How can a small protein grip a surface where hydrophobic patches lie among charged side chains? The site on this target, a bacterial CobW/HypB/UreG nucleotide-binding domain-containing protein, consists of a strand flanked by helices and loops. A partner has to cover nonpolar surface there while compensating any polar groups it takes out of water. The binder is a 72-residue minibinder. Every structure and binding effect described here is computed, not measured.

Target sequence: MKSDLTLINIREEILSENKELADQLRVRLRERQVYLVNLMSAPGSGKTSLILRTVAALRGTFRIAVIEGDVDSAVDAERVAAEEIPAVQIKTGGSCHLTAAMVERGLAALPLDSLDLLFLENIGNLICPVGSDTGANLNVALVSIPEGDDKPLKYPKIFKTSDAFVVNKTDVQAYFDFDLEAFRSRVRRLNRDAPIFEVSCKTGEGLDVWSAWLAERVRTEFRVAATQPDGLAGR

Starting binder sequence: GIVARERGPFITVTRVNPELTLDPDGEPVLDIPELNVFFRVDPDPDANRRKIAEISRRLEAADRAAEARARR

The predicted pose of the binder on its target:
Amino acid sequence: MKSDLTLINIREEILSENKELADQLRVRLRERQVYLVNLMSAPGSGKTSLILRTVAALRGTFRIAVIEGDVDSAVDAERVAAEEIPAVQIKTGGSCHLTAAMVERGLAALPLDSLDLLFLENIGNLICPVGSDTGANLNVALVSIPEGDDKPLKYPKIFKTSDAFVVNKTDVQAYFDFDLEAFRSRVRRLNRDAPIFEVSCKTGEGLDVWSAWLAERVRTEFRVAATQPDGLAGR
Amino acid sequence: GIVARERGPFITVTRVNPELTLDPDGEPVLDIPELNVFFRVDPDPDANRRKIAEISRRLEAADRAAEARARR
């Protein structure tokens, strides 16, 4: 009886340590007026492309950096750096998700006082990342048309807990059996309020709506526009 | 340690950091996350050296803070 309670308490303490650190990261990010977006998907959904397109739309307003989570490759981080976006890569070596401690280390490598918006590109997995609080202000799940419309049935937790959803690669919808109405219905059974954005990172369709929504979330959360006047001519 | 390498238009500052990490089930993972920080090569070599030093100080300070938390 006593040893069983002790083991349960030790396990609860270990799990709560990540949550406590994640909560501390959110406090520190708020103090510095930096907004952190955690982006999750299966491999090949276009997370890096979505980040690059979003940066292209928002870099006139926000100072943006990217933290890339990766098991053993630098390819995504190199794509981000090629666009002159400050980039830090966390190579996990074997972990299928990012912990708050890993995120803290990535944040420490960045000049936070000169940044407004950070993207965290999580490991390409729809299961592992859901259970680890990264300290992000916003959790976004990305799927793509070629992946099919049944991910909410197979992976309900990520759809139940995410703050927003993006469906990428709408330019190829004619070639795939993807029923957007069925997908929306399945998401709504799990998540009543989170918006669903339909985009093509290839053609640019839908990215303006997504980017404007995100910009408003950043402004509302931290009032970034009040402390960081944009570079409008004549001011 | 910390190593800086020039690759194409970028300098990469690499930190190999031995750190005890726990998985979501609470089991220890011998996983040493590598951090790679990228910045564009400046034509002024002194600017590059200053940037490398600045990044290195941040990474070292982060390591000390993480070690202090683990000792608590």
């Amino acid at each position: 009886m006593k040893s069983d309670l002790t083991l349960i308490n030790i396990r609860e303490e270990i799990l709560s340590e990540n949550k406590e650190l994640a909560d501390q990261l959110r406090v520190r990010l708020r103090e510095r007026q930096v907004y952190l977006v955690n982006l999750m998907s299966a491999p090949g959904s276009g997370k890096t492309s979505l980040i690059l397109r979003t940066v292209a739309a928002l870099r006139g307003t926000f100072r943006i950096a990217v933290i890339e989570g990766d098991v053993d490759s630098a390819v995504d981080a190199e794509r981000v750096a090629a666009e002159e976006i400050p980039a830090v890569q966390i190579k996990t070596g074997g972990s299928c998700h990012l912990t708050a401690a890993m995120v803290e280390r990535g944040l420490a490598a960045l000049p936070l006082d000169s940044l407004d918006l950070l993207f965290l590109e999580n490991i390409g997995n729809l299961i592992c990342p859901v259970g680890s609080d990264t300290g992000a202000n916003l959790n976004v799940a990305l799927v793509s048309i070629p992946e099919g419309d049944d991910k909410p049935l197979k992976y309900p937790k990520i759809f139940k807990t995410s703050d927003a959803f993006v469906v990428n690669k709408t330019d190829v919808q004619a070639y795939f059996d993807f029923d957007l109405e069925a997908f929306r219905s399945r998401v709504r059974r799990l998540n009543r309020d989170a918006p669903i954005f339909e985009v093509s990172c290839k053609t640019g369709e839908g990215l303006d709506v997504w980017s404007a929504w995100l910009a408003e979330r950043v402004r509302t959360e931290f009032r970034v526009a009040a402390t960081q006047p944009d570079g409008l001519a004549g001011r | 340690g910390i190593v800086a390498r020039e690759r194409g238009p970028f300098i990469t500052v690499t930190r190999v950091n031995p750190e005890l990490t726990l998985d979501p089930d609470g089991e220890p993972v011998l996983d040493i996350p590598e951090l790679n920080v990228f910045f564009r090569v400046d034509p002024d070599p002194d600017a590059n050296r200053r940037k490398i030093a600045e990044i290195s100080r941040r990474l070292e300070a982060a390591d000390r803070a993480a070690e202090a938390r683990a000792r608590r």

Each trial mutates the template, meaning the best design so far, and is compared with it.

## Trial 1: Position 24

The binder's loop residue Pro24 grazes target Leu15. Is p.Pro24Val better, worse or the same as the template for binding?

About the same, by prediction, so the template stays. Val24 makes no lasting target contact, which suggests that the proline's light touch contributes little.

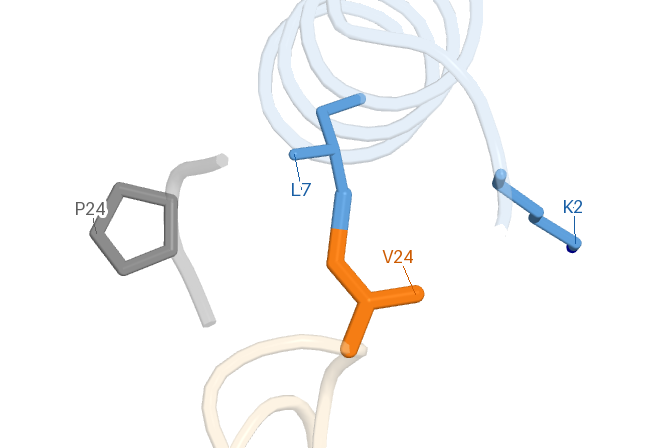
The p.Pro24Val site near target Lys2 and Leu7, with the old binder laid onto the new pose, the old side chain gray, the new one orange and target residues blue. The close-ups each come from a single predicted structure, whose polar contacts are dashed; the text follows the consensus of the predictions, so the two can differ.

## Trial 2: Position 25

Next in that loop, Asp25 brushes target Arg11. Does p.Asp25His favour or disfavour binding?

It is predicted to do neither and is not kept. His25 has no steady partner on the target. Any attraction between the aspartate and arginine is probably too marginal to be missed.

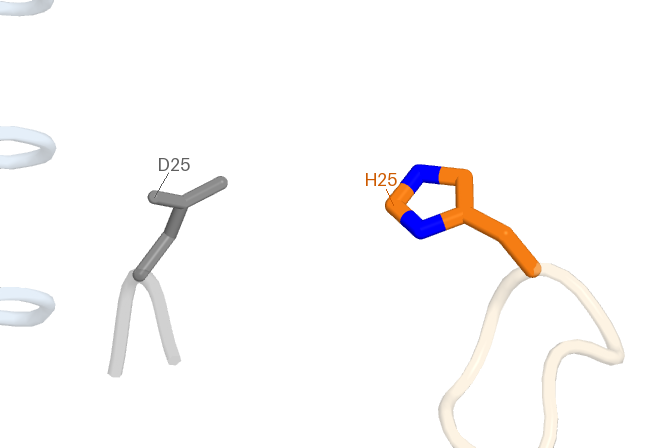
The p.Asp25His site, with the old binder laid onto the new pose and no target residue near enough to draw.

## Trial 3: Positions 34 and 58

Glu34, in the binder's third strand, lies against target Lys91, forming a backbone hydrogen bond and a salt bridge. Arg58, in the binder's helix, rests on target Ala109, Leu110 and Pro111. Does p.Glu34Asp/p.Arg58Trp help or harm binding?

It harms predicted binding, and the template stands. The variant cannot be placed reliably, so its contacts are unknown. The shorter aspartate may reach Lys91 poorly, or the tryptophan may be too bulky.

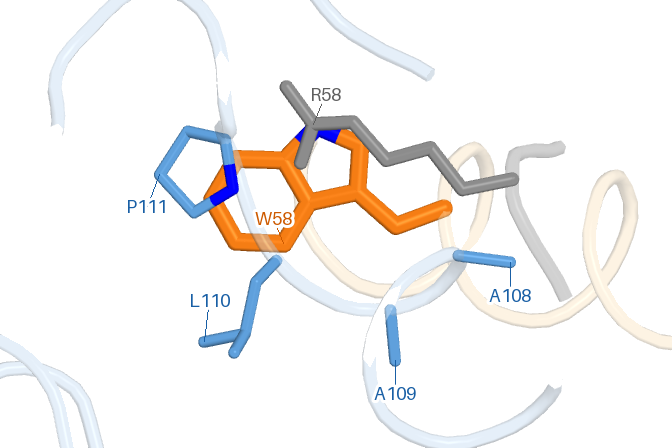
The p.Arg58Trp site with target Ala108, Ala109, Leu110 and Pro111.

## Trial 4: Position 31

Asp31, in the binder's third strand, only skims target Thr92 and Met102. Would swapping in p.Asp31Ile be an upgrade for binding?

Yes, a large predicted upgrade, and this variant becomes the template. Ile31 lightly contacts the same residues, plus target Gly93 and Ser95. Elsewhere, binder Glu19 gains packing and a hydrogen bond with target Thr99, and binder Leu20 meets target Ile14. Binder Leu35 and Arg58 lose contact with target Ile90 and Leu110, respectively.

The isoleucine's faint contacts hardly explain so large a gain. A β-branched residue may stabilise the strand, and removing a charge beside Met102 may lower the cost of shedding water.

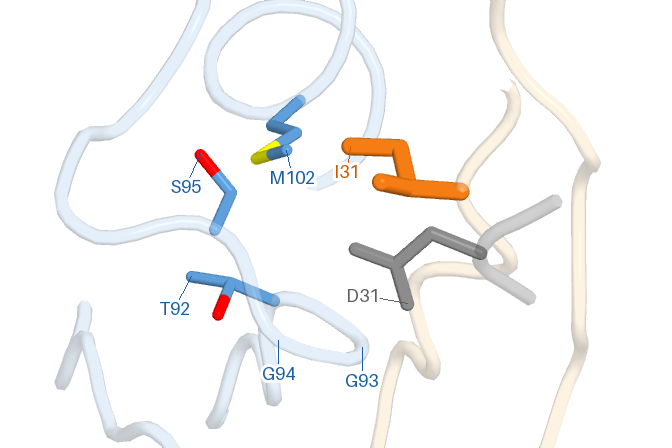
The p.Asp31Ile site with target Thr92, Gly93, Gly94, Ser95 and Met102.

## Trial 5: Positions 17, 19 and 69

In the binder's second strand, Asn17 and Glu19 touch and hydrogen-bond to target Arg105 and Thr99, respectively. Its helix residue Arg69 lies against target Leu21 and forms a salt bridge with Glu104, close to the like charge of Arg28. Is p.Asn17Ser/p.Glu19Phe/p.Arg69Tyr better, worse or the same for binding?

Far worse, as computed, so it is dropped. Ser17 only grazes Arg105, Phe19 lies against target Thr99 and Met102, and Tyr69 just reaches target Gln24. Losing the hydrogen bonds and salt bridge plausibly outweighs the new aromatic contact, though no single mutation can be blamed.

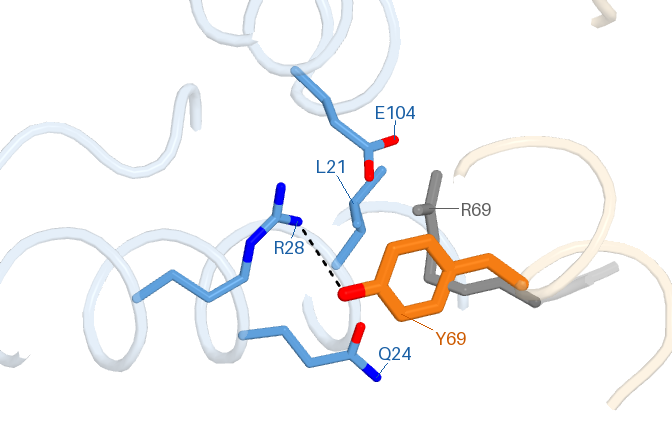
The p.Arg69Tyr site with target Leu21, Gln24, Arg28 and Glu104.

## Trial 6: Positions 34 and 37

Along the binder's third strand, Glu34 leans on target Lys91 and bonds to its backbone, while Val37 meets target Val88. Does p.Glu34His/p.Val37Phe favour or disfavour binding?

It disfavours predicted binding, leaving the template unchanged. His34 keeps the backbone bond but loses the packing, and Phe37 touches target Ala109 as well as Val88. Histidine may suit the lysine less well than glutamate does, or the phenyl ring may crowd the paired strands.

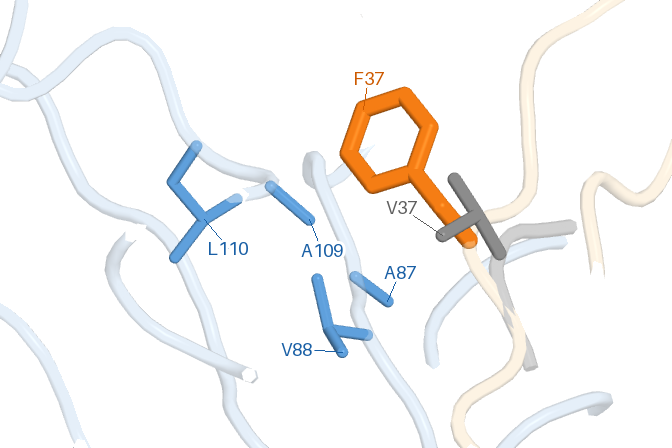
The p.Val37Phe site with target Ala87, Val88, Ala109 and Leu110.

## Trial 7: Positions 20, 22 and 59

In the binder's second strand, Leu20 contacts target Ile14, and Leu22 covers target Arg11, Ile14 and Leu15. Its helix residue Leu59 meets target Ala109. Does p.Leu20Ile/p.Leu22Phe/p.Leu59Val help or harm binding?

It does great harm in the prediction and is rejected. No dependable pose emerges to show why. All the replacements are hydrophobic, so side-chain shape probably matters, either at the interface or within the binder's fold.

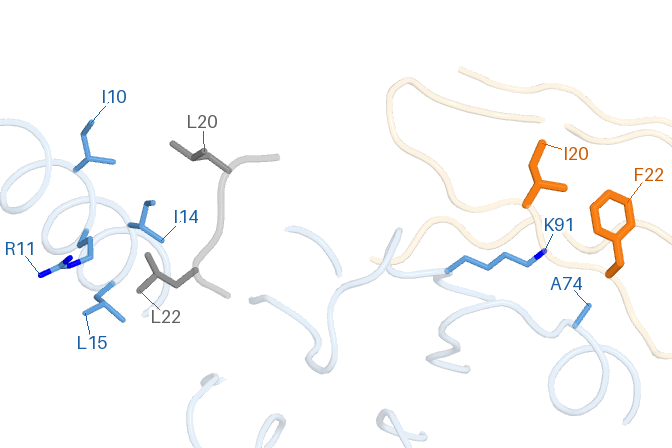
The p.Leu20Ile/p.Leu22Phe sites laid onto the earlier design's pose, with target residues including Ile10, Arg11, Ile14 and Leu15.

## Trial 8: Position 33

Pro33, in the binder's third strand, sits against target Thr92 and Met102. Would p.Pro33Leu be an upgrade?

No, the prediction is more of a wash, and the template stays. Leu33 keeps Met102 and trades Thr92 for target Ile90. Binder Glu19 leaves target Thr99 for a salt bridge with Arg105, binder Leu35 and Phe38 gain packing, and binder Thr21 loses its hydrogen bond to target His97. Gains and losses appear to cancel.

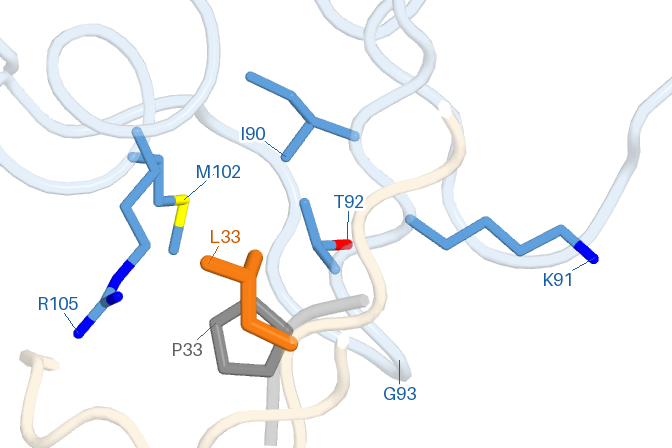
The p.Pro33Leu site with target residues including Ile90, Thr92, Met102 and Arg105.

## Trial 9: Position 10

Phe10, in the binder's second strand, rests on target Ala81. Is p.Phe10Ile better, worse or the same as the template?

Far worse for predicted binding, so Phe10 stays. The variant has no trustworthy placement from which to read contacts. A broad ring may cover the shallow surface around the alanine in a way that isoleucine cannot.

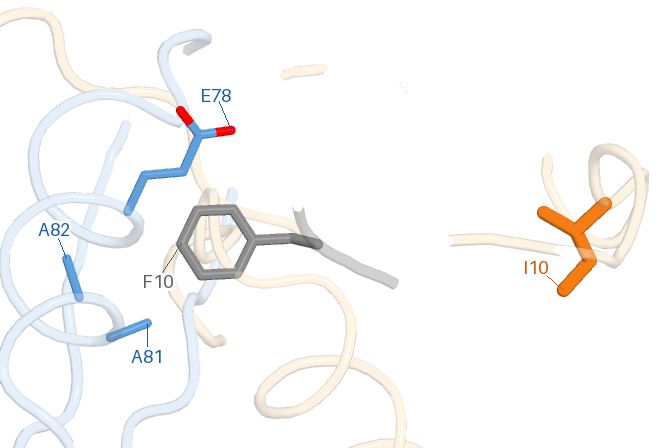
The p.Phe10Ile variant laid onto the earlier design's pose, with target Glu78, Ala81 and Ala82.

## Trial 10: Positions 33, 38 and 62

In the binder's third strand, Pro33 contacts target Thr92 and Met102, and Phe38 contacts target Ala77 and Gln89. Its helix residue Ala62 brushes target Arg105 and Ala108. Does p.Pro33Leu/p.Phe38Val/p.Ala62Gly favour or disfavour binding?

It favours predicted binding, and all three mutations enter the template. Leu33 meets target Ile90 and Met102, while Gly62 keeps the alanine's light contacts. Val38 fits against target Glu78 and Ala81 and forms a backbone hydrogen bond with Ala87. Binder Glu19 again switches to Arg105, and binder Arg58 gains target Ala109 and Leu110.

Since p.Pro33Leu alone is neutral, the gain probably involves the other mutations or the combination. Compact valine may let the strands pair more closely.

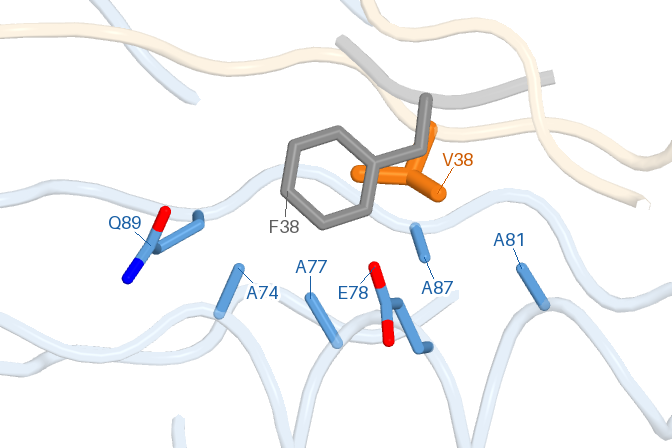
The p.Phe38Val site with target residues including Ala77, Glu78, Ala81, Ala87 and Gln89.

## Trial 11: Position 36

Asn36, in the binder's third strand, pairs with the backbone of target Gln89 and makes a further hydrogen bond to that residue. Does p.Asn36Ser help or harm binding?

Neither, really, as modelled, so the template keeps Asn36. Ser36 retains only the backbone bond, suggesting that the other is dispensable. Contact with target Val88 passes from binder Val37 to Leu35.

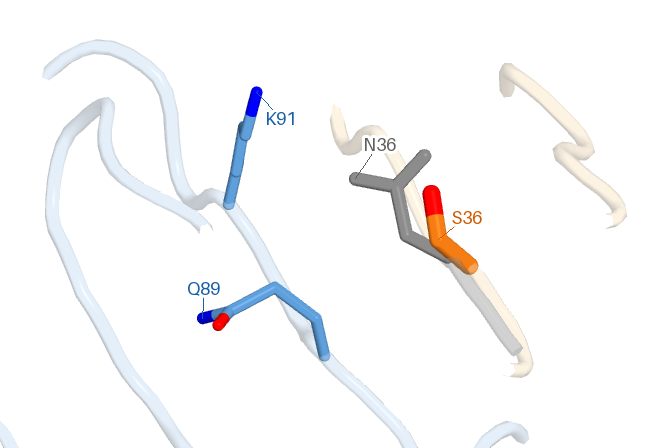
The p.Asn36Ser site with target Gln89 and Lys91.

## Trial 12: Positions 36 and 58

Binder Asn36 bonds to target Gln89, while the helix residue Arg58 stretches over target Ala109, Leu110 and Pro111. Would p.Asn36Gln/p.Arg58Phe be an upgrade?

No, it is a large predicted downgrade and is discarded. Gln36 keeps the backbone pairing but shifts its other hydrogen bond to target Lys91. Phe58 reaches only Ala109. That reduced coverage is a plausible cause, and tryptophan here also appears in a poorer variant, but neither aromatic is tested alone.

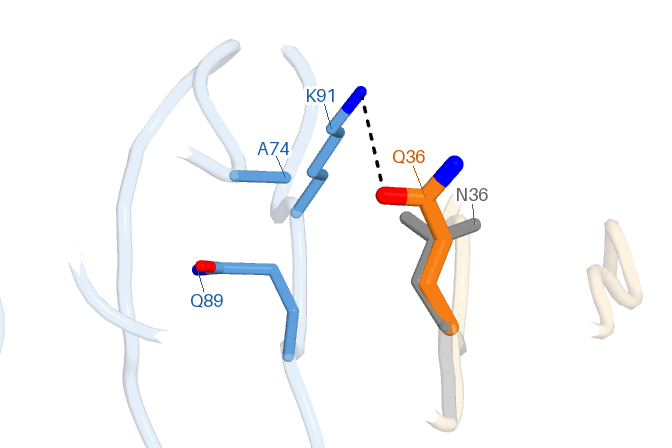
The p.Asn36Gln site with target Ala74, Gln89 and Lys91.

## Trial 13: Positions 35 and 36

In the binder's third strand, Leu35 lies along target Arg105, and Asn36 bonds to target Gln89. Is p.Leu35Glu/p.Asn36Met better, worse or the same for binding?

Far worse, by prediction, and the template holds. The pose is too uncertain to assign contacts. Although glutamate could pair with arginine, here it may bury a charge near target Val88 and Ile90. Position 36 tolerates serine, but methionine could still share the blame.

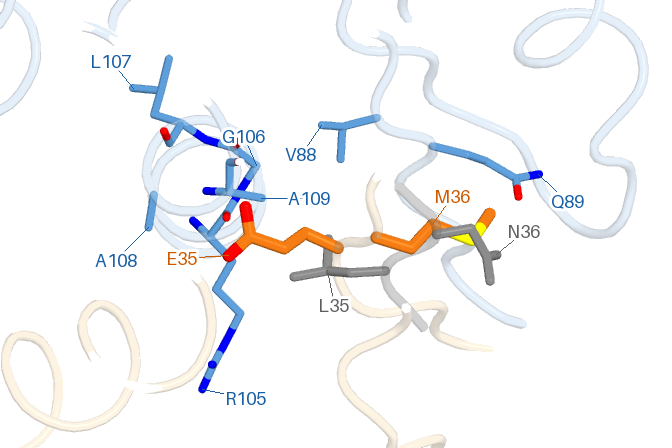
The p.Leu35Glu/p.Asn36Met variant laid onto the earlier design's pose, with target residues including Val88, Gln89 and Arg105.

## Trial 14: Positions 27 and 59

Glu27, in the binder's third strand, forms a salt bridge with target Arg11, and Leu59, in its helix, rests on target Ala109. Does p.Glu27Asn/p.Leu59Ile favour or disfavour binding?

It is predicted to favour binding, and both mutations join the template. Asn27 has no persistent target contact, Ile59 only skims Ala109, and binder Leu35 gains target Val88. These contacts do not readily explain the improvement, though the binder may seat itself a little differently.

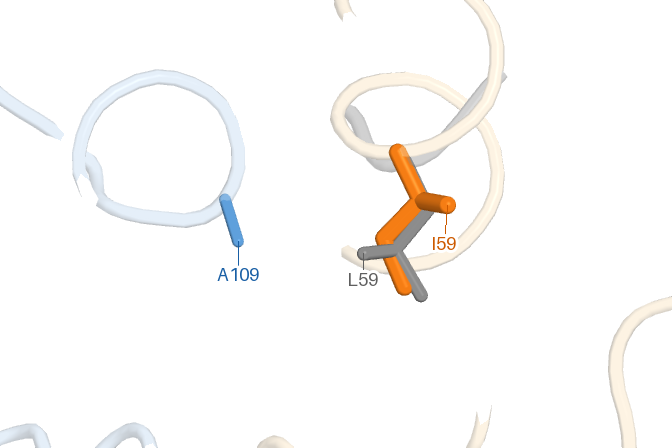
The p.Leu59Ile site with target Ala109.

## Trial 15: Positions 21 and 72

Thr21, in the binder's second strand, lightly touches target Ile14, His97 and Thr99, while the terminal Arg72 grazes target Gln24. Does p.Thr21Ile/p.Arg72Met help or harm binding?

Neither, in the prediction, so the pair is not kept. Ile21 settles against target Ser95 and Thr99, and Met72 finds no steady partner. The added packing may be worth little, or be offset by losing the arginine.

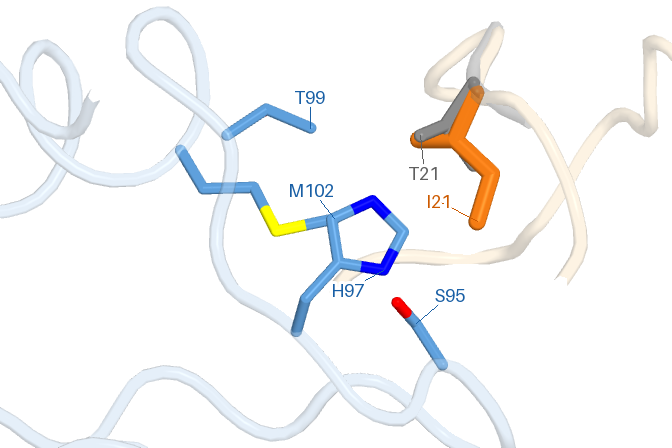
The p.Thr21Ile site with target Ser95, His97, Thr99 and Met102.

## Trial 16: Positions 33 and 35

In the binder's third strand, Leu33 contacts target Ile90 and Met102, and Leu35 contacts target Val88 and Arg105. Would p.Leu33Pro/p.Leu35Ile be an upgrade?

No, predicted binding is about level, and the template remains. Pro33 returns to target Thr92 and Met102, Ile35 meets Ile90 and Arg105, and binder Glu19 regains contact with target Thr99. The pair seems to cover much the same hydrophobic patch in another way.

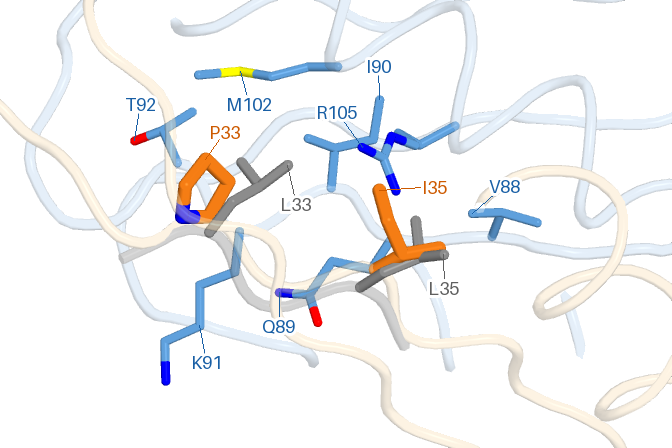
The p.Leu33Pro/p.Leu35Ile sites with target residues including Val88, Ile90, Thr92, Met102 and Arg105.

## What does this target want from a binder?

The best design overall is the template from trial 14, predicted to bind far better than the start and modelled with a confident interface. It carries p.Glu27Asn/p.Asp31Ile/p.Pro33Leu/p.Phe38Val/p.Leu59Ile/p.Ala62Gly.

Final binder sequence: GIVARERGPFITVTRVNPELTLDPDGNPVLIILELNVVFRVDPDPDANRRKIAEISRRIEAGDRAAEARARR

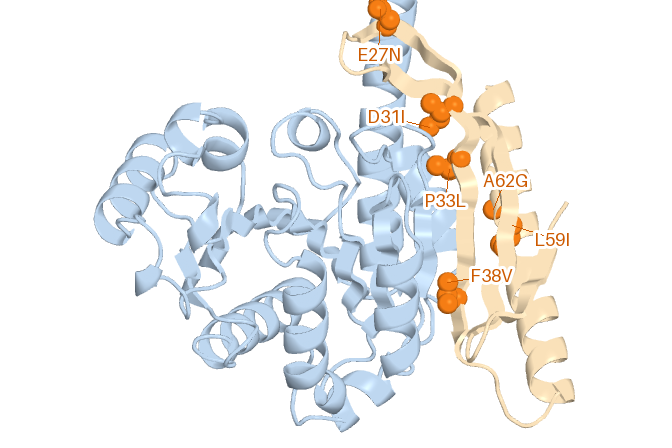
The whole final complex, with the target pale blue, the binder pale orange and side chains that differ from the start as orange spheres.

The predictions favour a binder strand whose positions 34, 36 and 38 pair with the backbone of target Lys91, Gln89 and Ala87. Moderately sized nonpolar side chains at binder positions 33, 35, 37 and 38 cover the adjoining surface. The clearest single preferences are isoleucine over aspartate at 31 and phenylalanine over isoleucine at 10.

Around this centre, the favoured design keeps Leu20, Leu22 and Pro28 against the target helix bearing Ile14, and Arg58 across target Ala109 to Pro111. Its charges complement the target's: binder Glu34 pairs with Lys91, Glu19 and Asp63 with Arg105, and Arg69 with Glu104. Binder positions 24 and 25 appear tolerant.

On the less certain evidence of combined mutations, the predictions argue against a charge at binder position 35, aromatics at 19, 22, 37, 58 or 69, and aspartate or histidine at 34. They favour hydrophobic side chains that fit the local shape over added bulk.